A single leucine, flanked by acidic residues and touched by several binder side chains at once, marks this mostly helical site on an acyl carrier protein from Bacillota. The binder is a 126-residue nanobody. All structures and binding outcomes here are computed, not measured.

Target: MSKVSETVFKCHTKLMKERGIERESCAELEVRRANGIDSLGIVNLILDIEEELNIDMDEYLPSIRKCKTIGEIVNIIENACA

Starting nanobody: EVQLVESGGGLVQAGDSLRLSCTASGRGVDLFNFAWFRQAPGKEREFVSVITLSDGYTDYADSVRGRFSISADSAKNTVYLQMNSLKPEDTAVYYCAVYVRFRDPEYGRLVRETHWGQGTQVTVSS

Predicted starting complex, target first:
């Protein structure tokens, strides 16, 4: 498991817990309100990931907004860090 | 430090419109998002709308979709909430929130903060 994937899953699990959702994040989880990711949730997720990885993801935001799963978000960020 | 000034609230009749403004000030802040929240008496604060400044993305709570419109003037660090077709259930204190990012000059780390305004009262009478 890459540092990027660990970070994304950690931040997403934290977001879900803050929303009362008792679940560990994984690549197969969908980007949906039921998994804690609504319009504000995605903002908070992005900001937490940026802080943890010390990266700026502004140019990737349009691509991230199109992702359907957490795994797709991980892939975009891994490619941005490569 | 970031300071937020909200304005535009007031007492109106059902069906009327109001436009809220929120201006962020402070040196050297990298503003990421503005959001509007509201809190009616006896209820929890709820999300209303968000705008992301870098790509212009907007979204709305279902209860206001089609009636409220968020916009921003990046040159003025100001966000607006146009509220049309107001209903008594829209009565609340409306709060502006700003999400900022900055790079810590000592350590070079990207840091984020959320700042809240003091709120502006909107009252819609039937």
């Amino acid at each position: 498991m890459s540092k990027v994937s660990e970070t994304v899953f950690k931040c997403h699990t934290k977001l879900m817990k803050e929303r009362g959702i008792e679940r560990e994040s994984c690549a197969e989880l969908e980007v949906r309100r039921a998994n804690g990711i609504d319009s504000l949730g995605i903002v908070n997720l992005i900001l937490d990931i940026e802080e943890e990885l010390n990266i700026d993801m502004d140019e990737y935001l349009p691509s991230i907004r199109k992702c359907k799963t957490i795994g797709e978000i991980v892939n975009i960020i891994e490619n941005a860090c490569a | 430090e970031v300071q937020l000034v909200e304005s535009g609230g007031g007492l109106v009749q059902a069906g009327d419109s109001l436009r809220l403004s929120c201006t962020a000030s402070g040196r050297g802040v990298d503003l990421f998002n503005f959001a509007w929240f509201r809190q009616a008496p006896g209820k929890e604060r709820e999300f209303v709308s968000v705008i992301t400044l870098s790509d212009g993305y907007t979204d709305y709570a279902d209860s206001v979709r089609g009636r409220f419109s968020i916009s921003a003037d990046s040159a003025k660090n100001t966000v607006y909430l146009q509220m049309n077709s107001l209903k008594p259930e829209d009565t609340a204190v409306y709060y502006c929130a700003v999400y900022v990012r900055f790079r810590d000059p000592e350590y070079g780390r990207l840091v984020r903060e959320t700042h809240w305004g003091q709120g502006t009262q909107v009252t819609v009478s039937s």

Numbering runs sequentially along each chain, with no antibody scheme. That leucine is the target's Leu47. The binder's CDR3 covers it and the acids nearby, CDR1 meets Val43 and Leu61, CDR2 reaches Ser39 and Arg65, and framework phenylalanines rest on Leu40. Each variant is built on the best design so far, called the working design, and compared with it.

## Arginine to histidine at 112

Introduced into the starting design, R112H produces a large predicted gain in binding. This CDR3 arginine forms salt bridges with the target's Asp48 and Glu51, but also sits near its positively charged Lys14. Histidine hydrogen bonds to both acids, adds packing and a backbone hydrogen bond with Glu51, and stays on Leu47. Escaping the repulsion while keeping its polar partners probably helps. The substitution joins the working design.

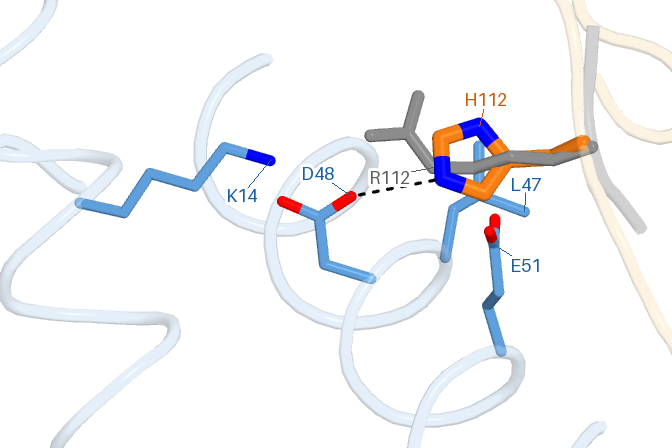
R112H, with the old side chain gray, the new one orange, and the target's Lys14, Leu47, Asp48 and Glu51 blue. Each close-up shows one of several predicted models, with close polar atoms joined by dashes; the discussion ignores those that don't recur across predictions.

## Leucine to isoleucine at 110

L110I weakens predicted binding and is dropped. Both CDR3 side chains leave a backbone hydrogen bond to the target's Asn54 intact, but packing shifts from Glu50 to the loop residues Asn54 and Ile55. In this setting, the trade seems a poor one.

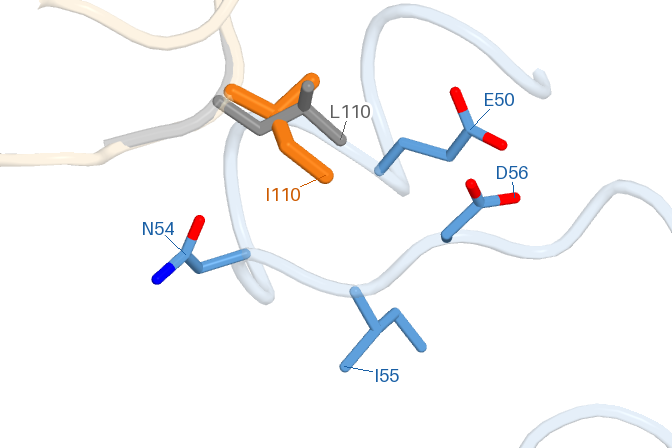
L110I beside the target's Glu50, Asn54, Ile55 and Asp56.

## Asparagine to phenylalanine at 33

With N33F in place, the binder is expected to underperform the working design. The CDR1 ring touches the target's Val43, as asparagine does, but the binder's Phe32 loses that contact and His112 loses its backbone hydrogen bond to Glu51. The extra bulk may unsettle the fit, and Asn33 stays.

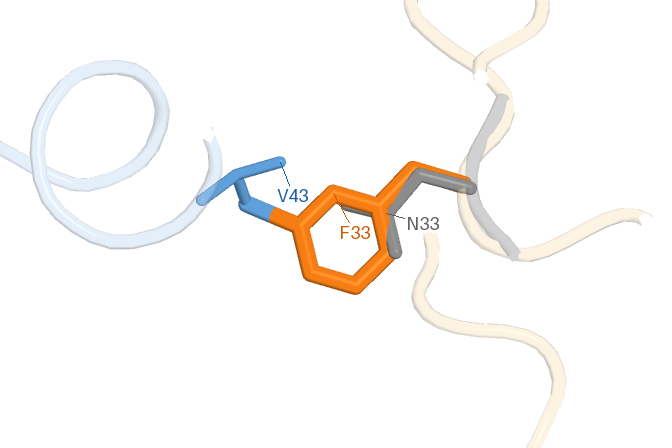
N33F against the target's Val43.

## Arginine to tyrosine at 101

When R101Y is applied, binding should weaken sharply. Arg101 in CDR3 lies on the target's Leu47 and forms salt bridges with Glu50, Asp56 and Asp58. Tyrosine has no charge to offer this acidic cluster, which may be why the variant has no reliable modelled placement.

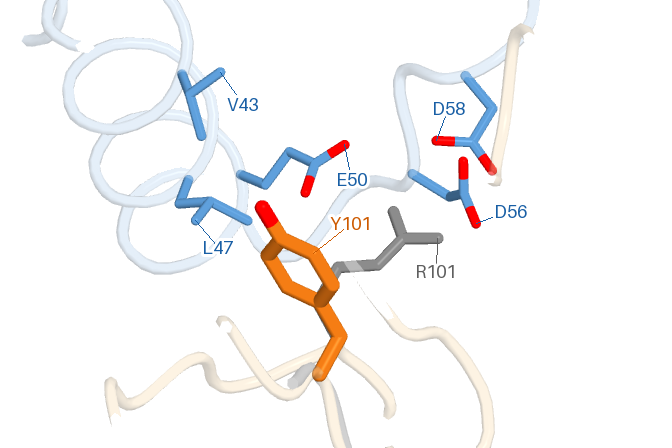
R101Y laid onto the earlier design's pose, near the target's Val43, Leu47, Glu50, Asp56 and Asp58.

## Tyrosine to phenylalanine at 57

Grafting Y57F onto the working design improves its predicted grip. The CDR2 ring still lies against the target's Arg65 and now touches Ser39 too. The tyrosine hydroxyl shows no hydrogen bond to the target, so removing it may let the ring settle closer. Phe57 is kept.

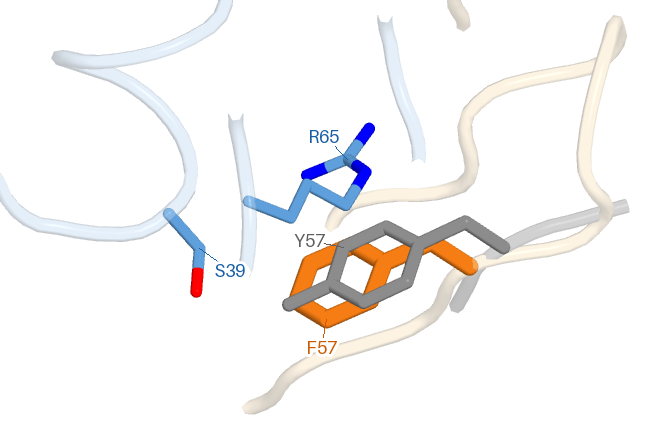
Y57F with the target's Ser39 and Arg65.

## Positions 57, 110 and 112

F57I/L110Y/H112Q seems, by prediction, to hurt binding badly. It removes the ring on the target's Ser39 and Arg65, enlarges the side chain at Glu50, and replaces the histidine bonded to Asp48 and Glu51. No trustworthy complex emerges, and the blame cannot be assigned to one substitution.

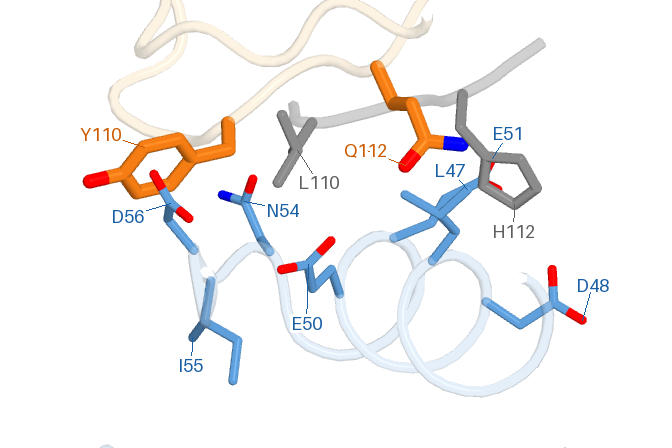
L110Y and H112Q near the target's Leu47, Asp48, Glu50, Glu51 and Asn54 to Asp56.

## Positions 32, 99 and 103

F32S/Y99R/R103N produces a large loss in computed binding. Where Phe32 covers the target's Val43, Leu47 and Leu61, serine only grazes Leu47. In CDR3, Arg99 keeps Leu47 and hydrogen bonds to Asn44 but gives up Leu40, while position 103 loses its hydrogen bond to Asn54. Stripping hydrophobic cover is a plausible cause, though the effects are entangled.

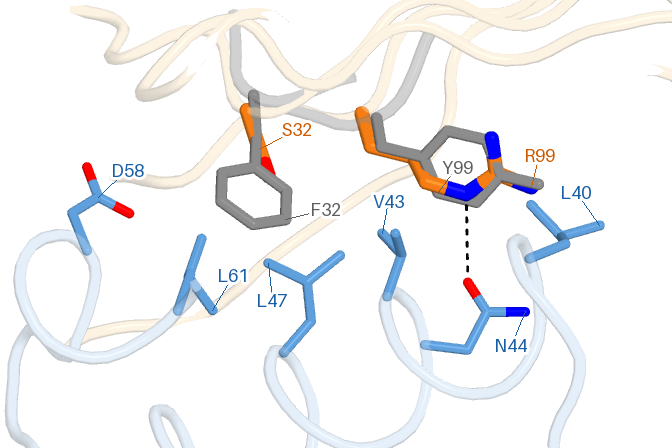
Y99R and F32S by the target's Leu40, Val43, Asn44, Leu47, Asp58 and Leu61.

## Tyrosine to phenylalanine at 99

Y99F weakens modelled binding, so tyrosine stays. Phenylalanine keeps the target's Leu40 and Leu47 and adds Val43, while the binder's Phe57 slips off Ser39. These contacts do not clearly explain the loss.

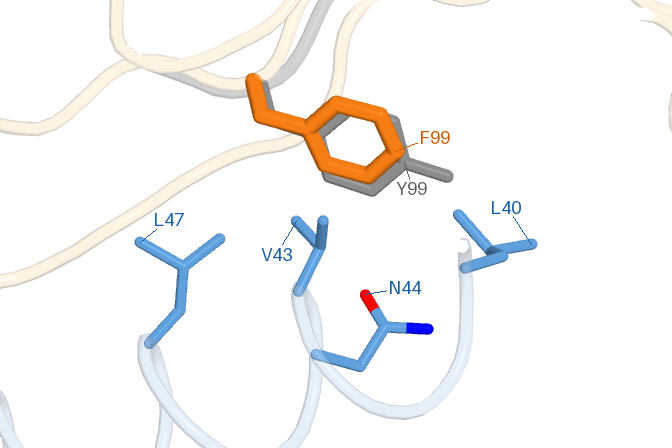
Y99F with the target's Leu40, Val43, Asn44 and Leu47.

## Serine to alanine at 54

With S54A, the binder is predicted to outbind the working design. Either CDR2 side chain rests on the target's Asp58, but with alanine the binder's Asp55 gains packing on Leu61, and His112 on Asp48. The benefit may come from a subtly closer fit. Ala54 is carried forward.

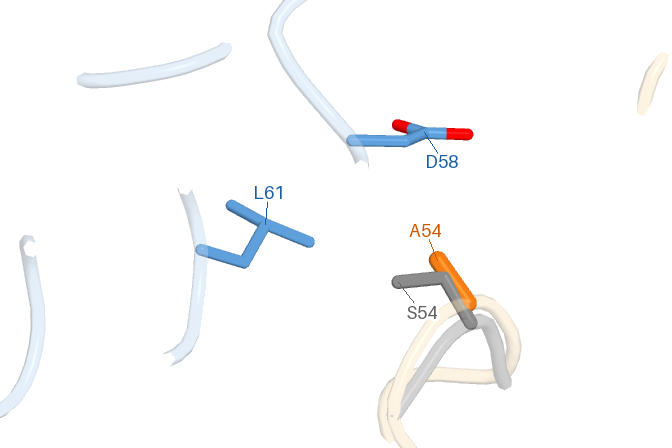
S54A near the target's Asp58 and Leu61.

## Arginine to tryptophan at 101

When R101W is applied, binding is expected to fall steeply. A large neutral ring cannot replace the salt bridges to the target's acids, and, as with tyrosine, the binder has no dependable modelled position.

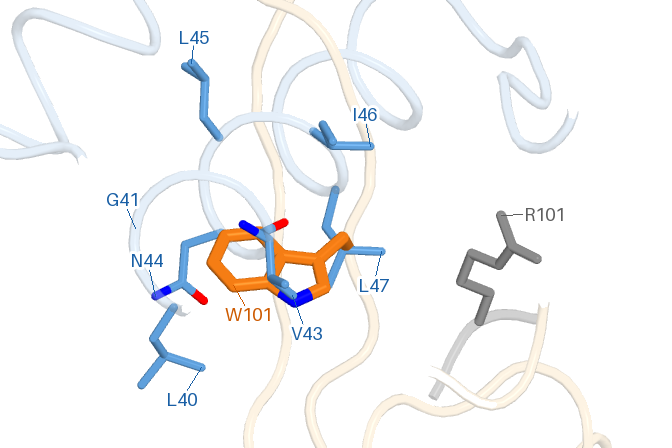
R101W laid onto the earlier design's pose, with the target's Leu40, Gly41 and Val43 to Leu47.

## Positions 99, 110 and 111

Adding Y99W/L110I/V111K tightens the predicted grip, and all three are kept. Trp99 spans the target's Leu40, Val43 and Leu47 and hydrogen bonds to Asn44. Lys111 adds a salt bridge to Glu51, which valine only packs against, and Ile110 again shifts to Asn54 and Ile55. The binder's Arg103 and Arg109 lose hydrogen bonds to Asn54 and Glu51, respectively. Since L110I alone fares worse, its companions may supply the gain, but neither is tested alone.

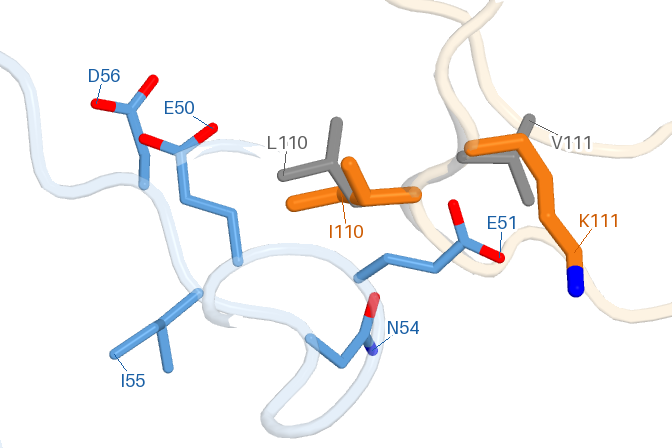
L110I and V111K beside the target's Glu50, Glu51 and Asn54 to Asp56.

## Aspartate to threonine at 55

D55T looks harmful to predicted binding. Asp55 in CDR2 forms a salt bridge with the target's Arg65 and touches Leu61 and Pro62. Threonine keeps only Leu61, and the binder's Ala54 leaves Asp58. The missing charge pair is the likeliest cause, and aspartate stays.

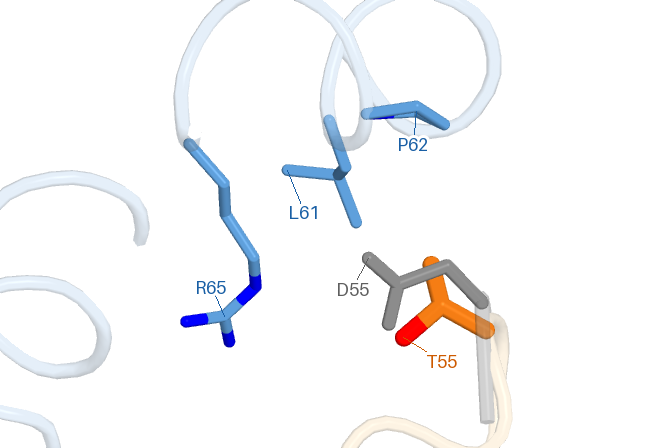
D55T with the target's Leu61, Pro62 and Arg65.

## Positions 54, 55 and 103

A54V/D55F/R103K brings a large predicted loss. Phe55 packs widely, on the target's Val43, Ile46, Leu61 and Arg65, but the salt bridge to Arg65 disappears, as does the hydrogen bond from the binder's Thr52. Val54 moves from the target's Asp58 to Leu61, and Lys103 finds no lasting partner. Extra hydrophobic contact apparently cannot repay the lost polar pairing, though no single substitution is isolated.

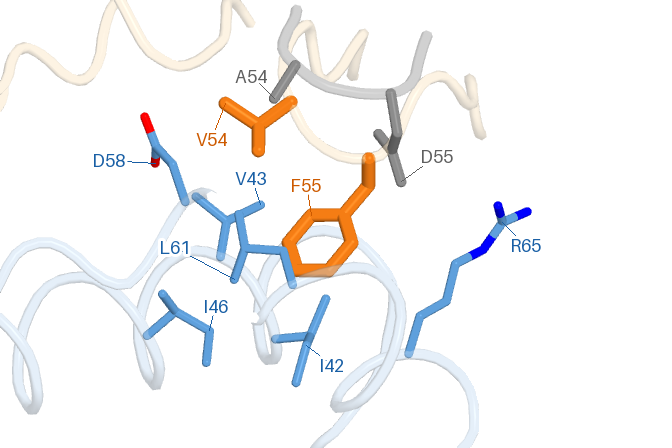
D55F and A54V, with the old binder laid onto the new pose, near the target's Ile42, Val43, Ile46, Asp58, Leu61 and Arg65.

## Lysine to arginine at 111

K111R leaves predicted binding about the same. Both side chains pack on the target's Glu51 and form a salt bridge with it, so either positive residue seems to serve. The binder's Arg109 regains a hydrogen bond to that glutamate's backbone without clear benefit, and lysine stays.

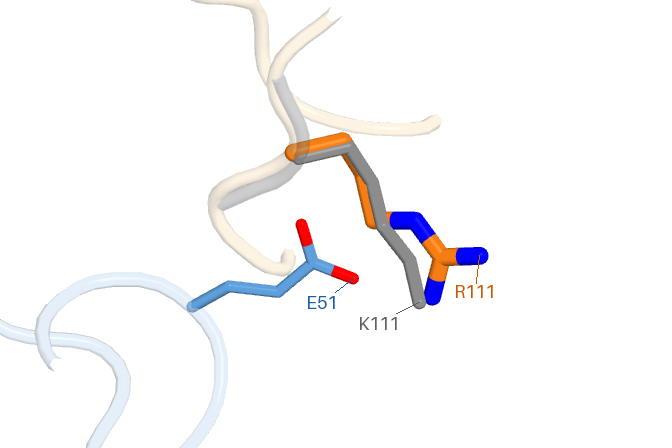
K111R beside the target's Glu51.

## Arginine to glutamate at 101

With R101E in place, the modelled binder falls far behind the working design. Glutamate still touches the target's Leu47, but swaps salt bridges with Glu50 and Asp58 for a negative charge near both and Asp56. Together with the aromatic variants, this suggests that position 101 needs its positive charge.

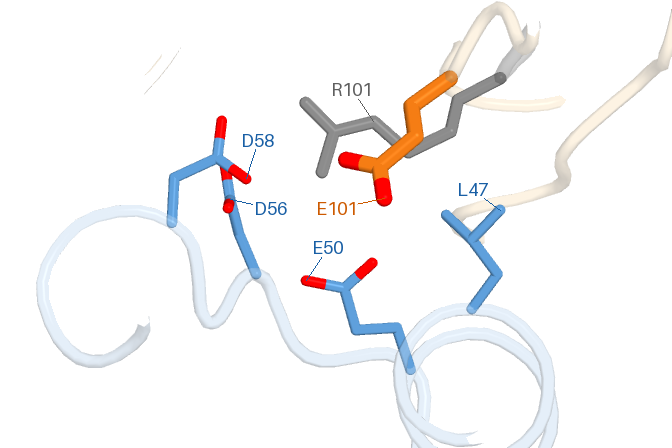
R101E among the target's Leu47, Glu50, Asp56 and Asp58.

## Positions 32, 33 and 110

When F32V/N33A/I110L is applied, binding should hold roughly steady. Val32 keeps the target's Leu47 but not Val43 or Leu61, Ala33 still touches Val43, and Leu110 matches isoleucine's contacts. The binder's Arg103 regains its hydrogen bond to Asn54, while its Asp30 nears the like charges of Asp56 and Asp58. Gains and losses may cancel, and the working design stands.

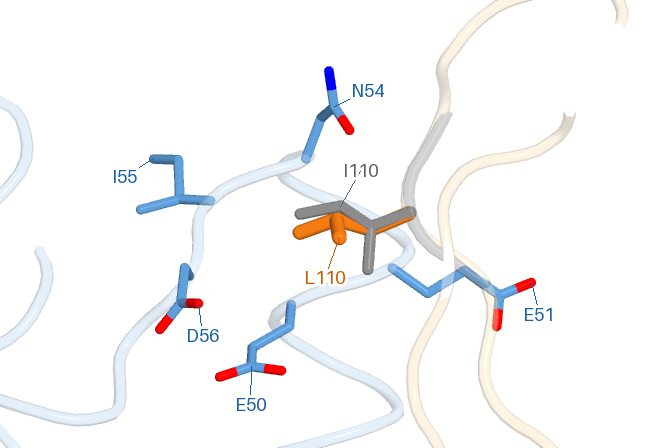
I110L beside the target's Glu50, Glu51 and Asn54 to Asp56.

## The resulting design

The best design overall carries S54A/Y57F/Y99W/L110I/V111K/R112H. It is predicted to bind far better than the start, with a confidently modelled interface.

Final nanobody: EVQLVESGGGLVQAGDSLRLSCTASGRGVDLFNFAWFRQAPGKEREFVSVITLADGFTDYADSVRGRFSISADSAKNTVYLQMNSLKPEDTAVYYCAVWVRFRDPEYGRIKHETHWGQGTQVTVSS

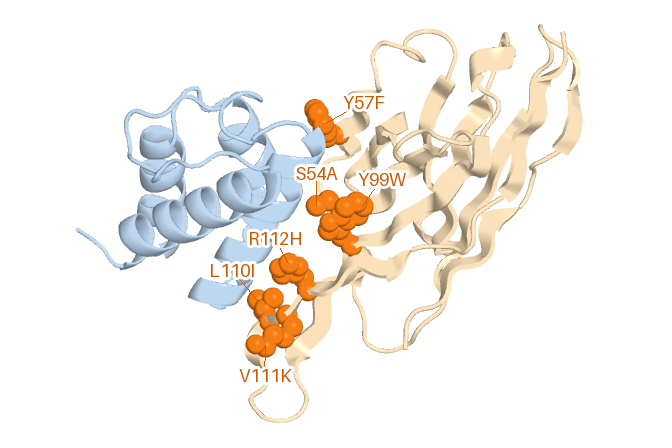
The final complex, target pale blue and binder pale orange, with side chains that differ from the start as orange spheres.

## What this target wants

The predictions favor hydrophobic cover for the target's Leu40, Val43 and Leu47, with matched polar partners around it. Binder position 99 supplies much of that cover with tryptophan, which also hydrogen bonds to Asn44, helped by Phe32 and the framework's Phe37 and Phe47. Valine at 32 is tolerated in one combination.

On the acidic side, they favor arginine at binder position 101 for the target's Glu50 and Asp58, histidine at 112 for Asp48 and Glu51, and lysine or arginine at 111. Leucine or isoleucine can serve at 110, depending on context. In CDR2, they favor a small alanine at 54, with aspartate at 55 and phenylalanine at 57 meeting the target's Arg65.

They disfavor aromatic or acidic residues at binder position 101, losing the negative charge at 55, a bulky ring at 33, and probably a positive charge reaching toward the target's Lys14.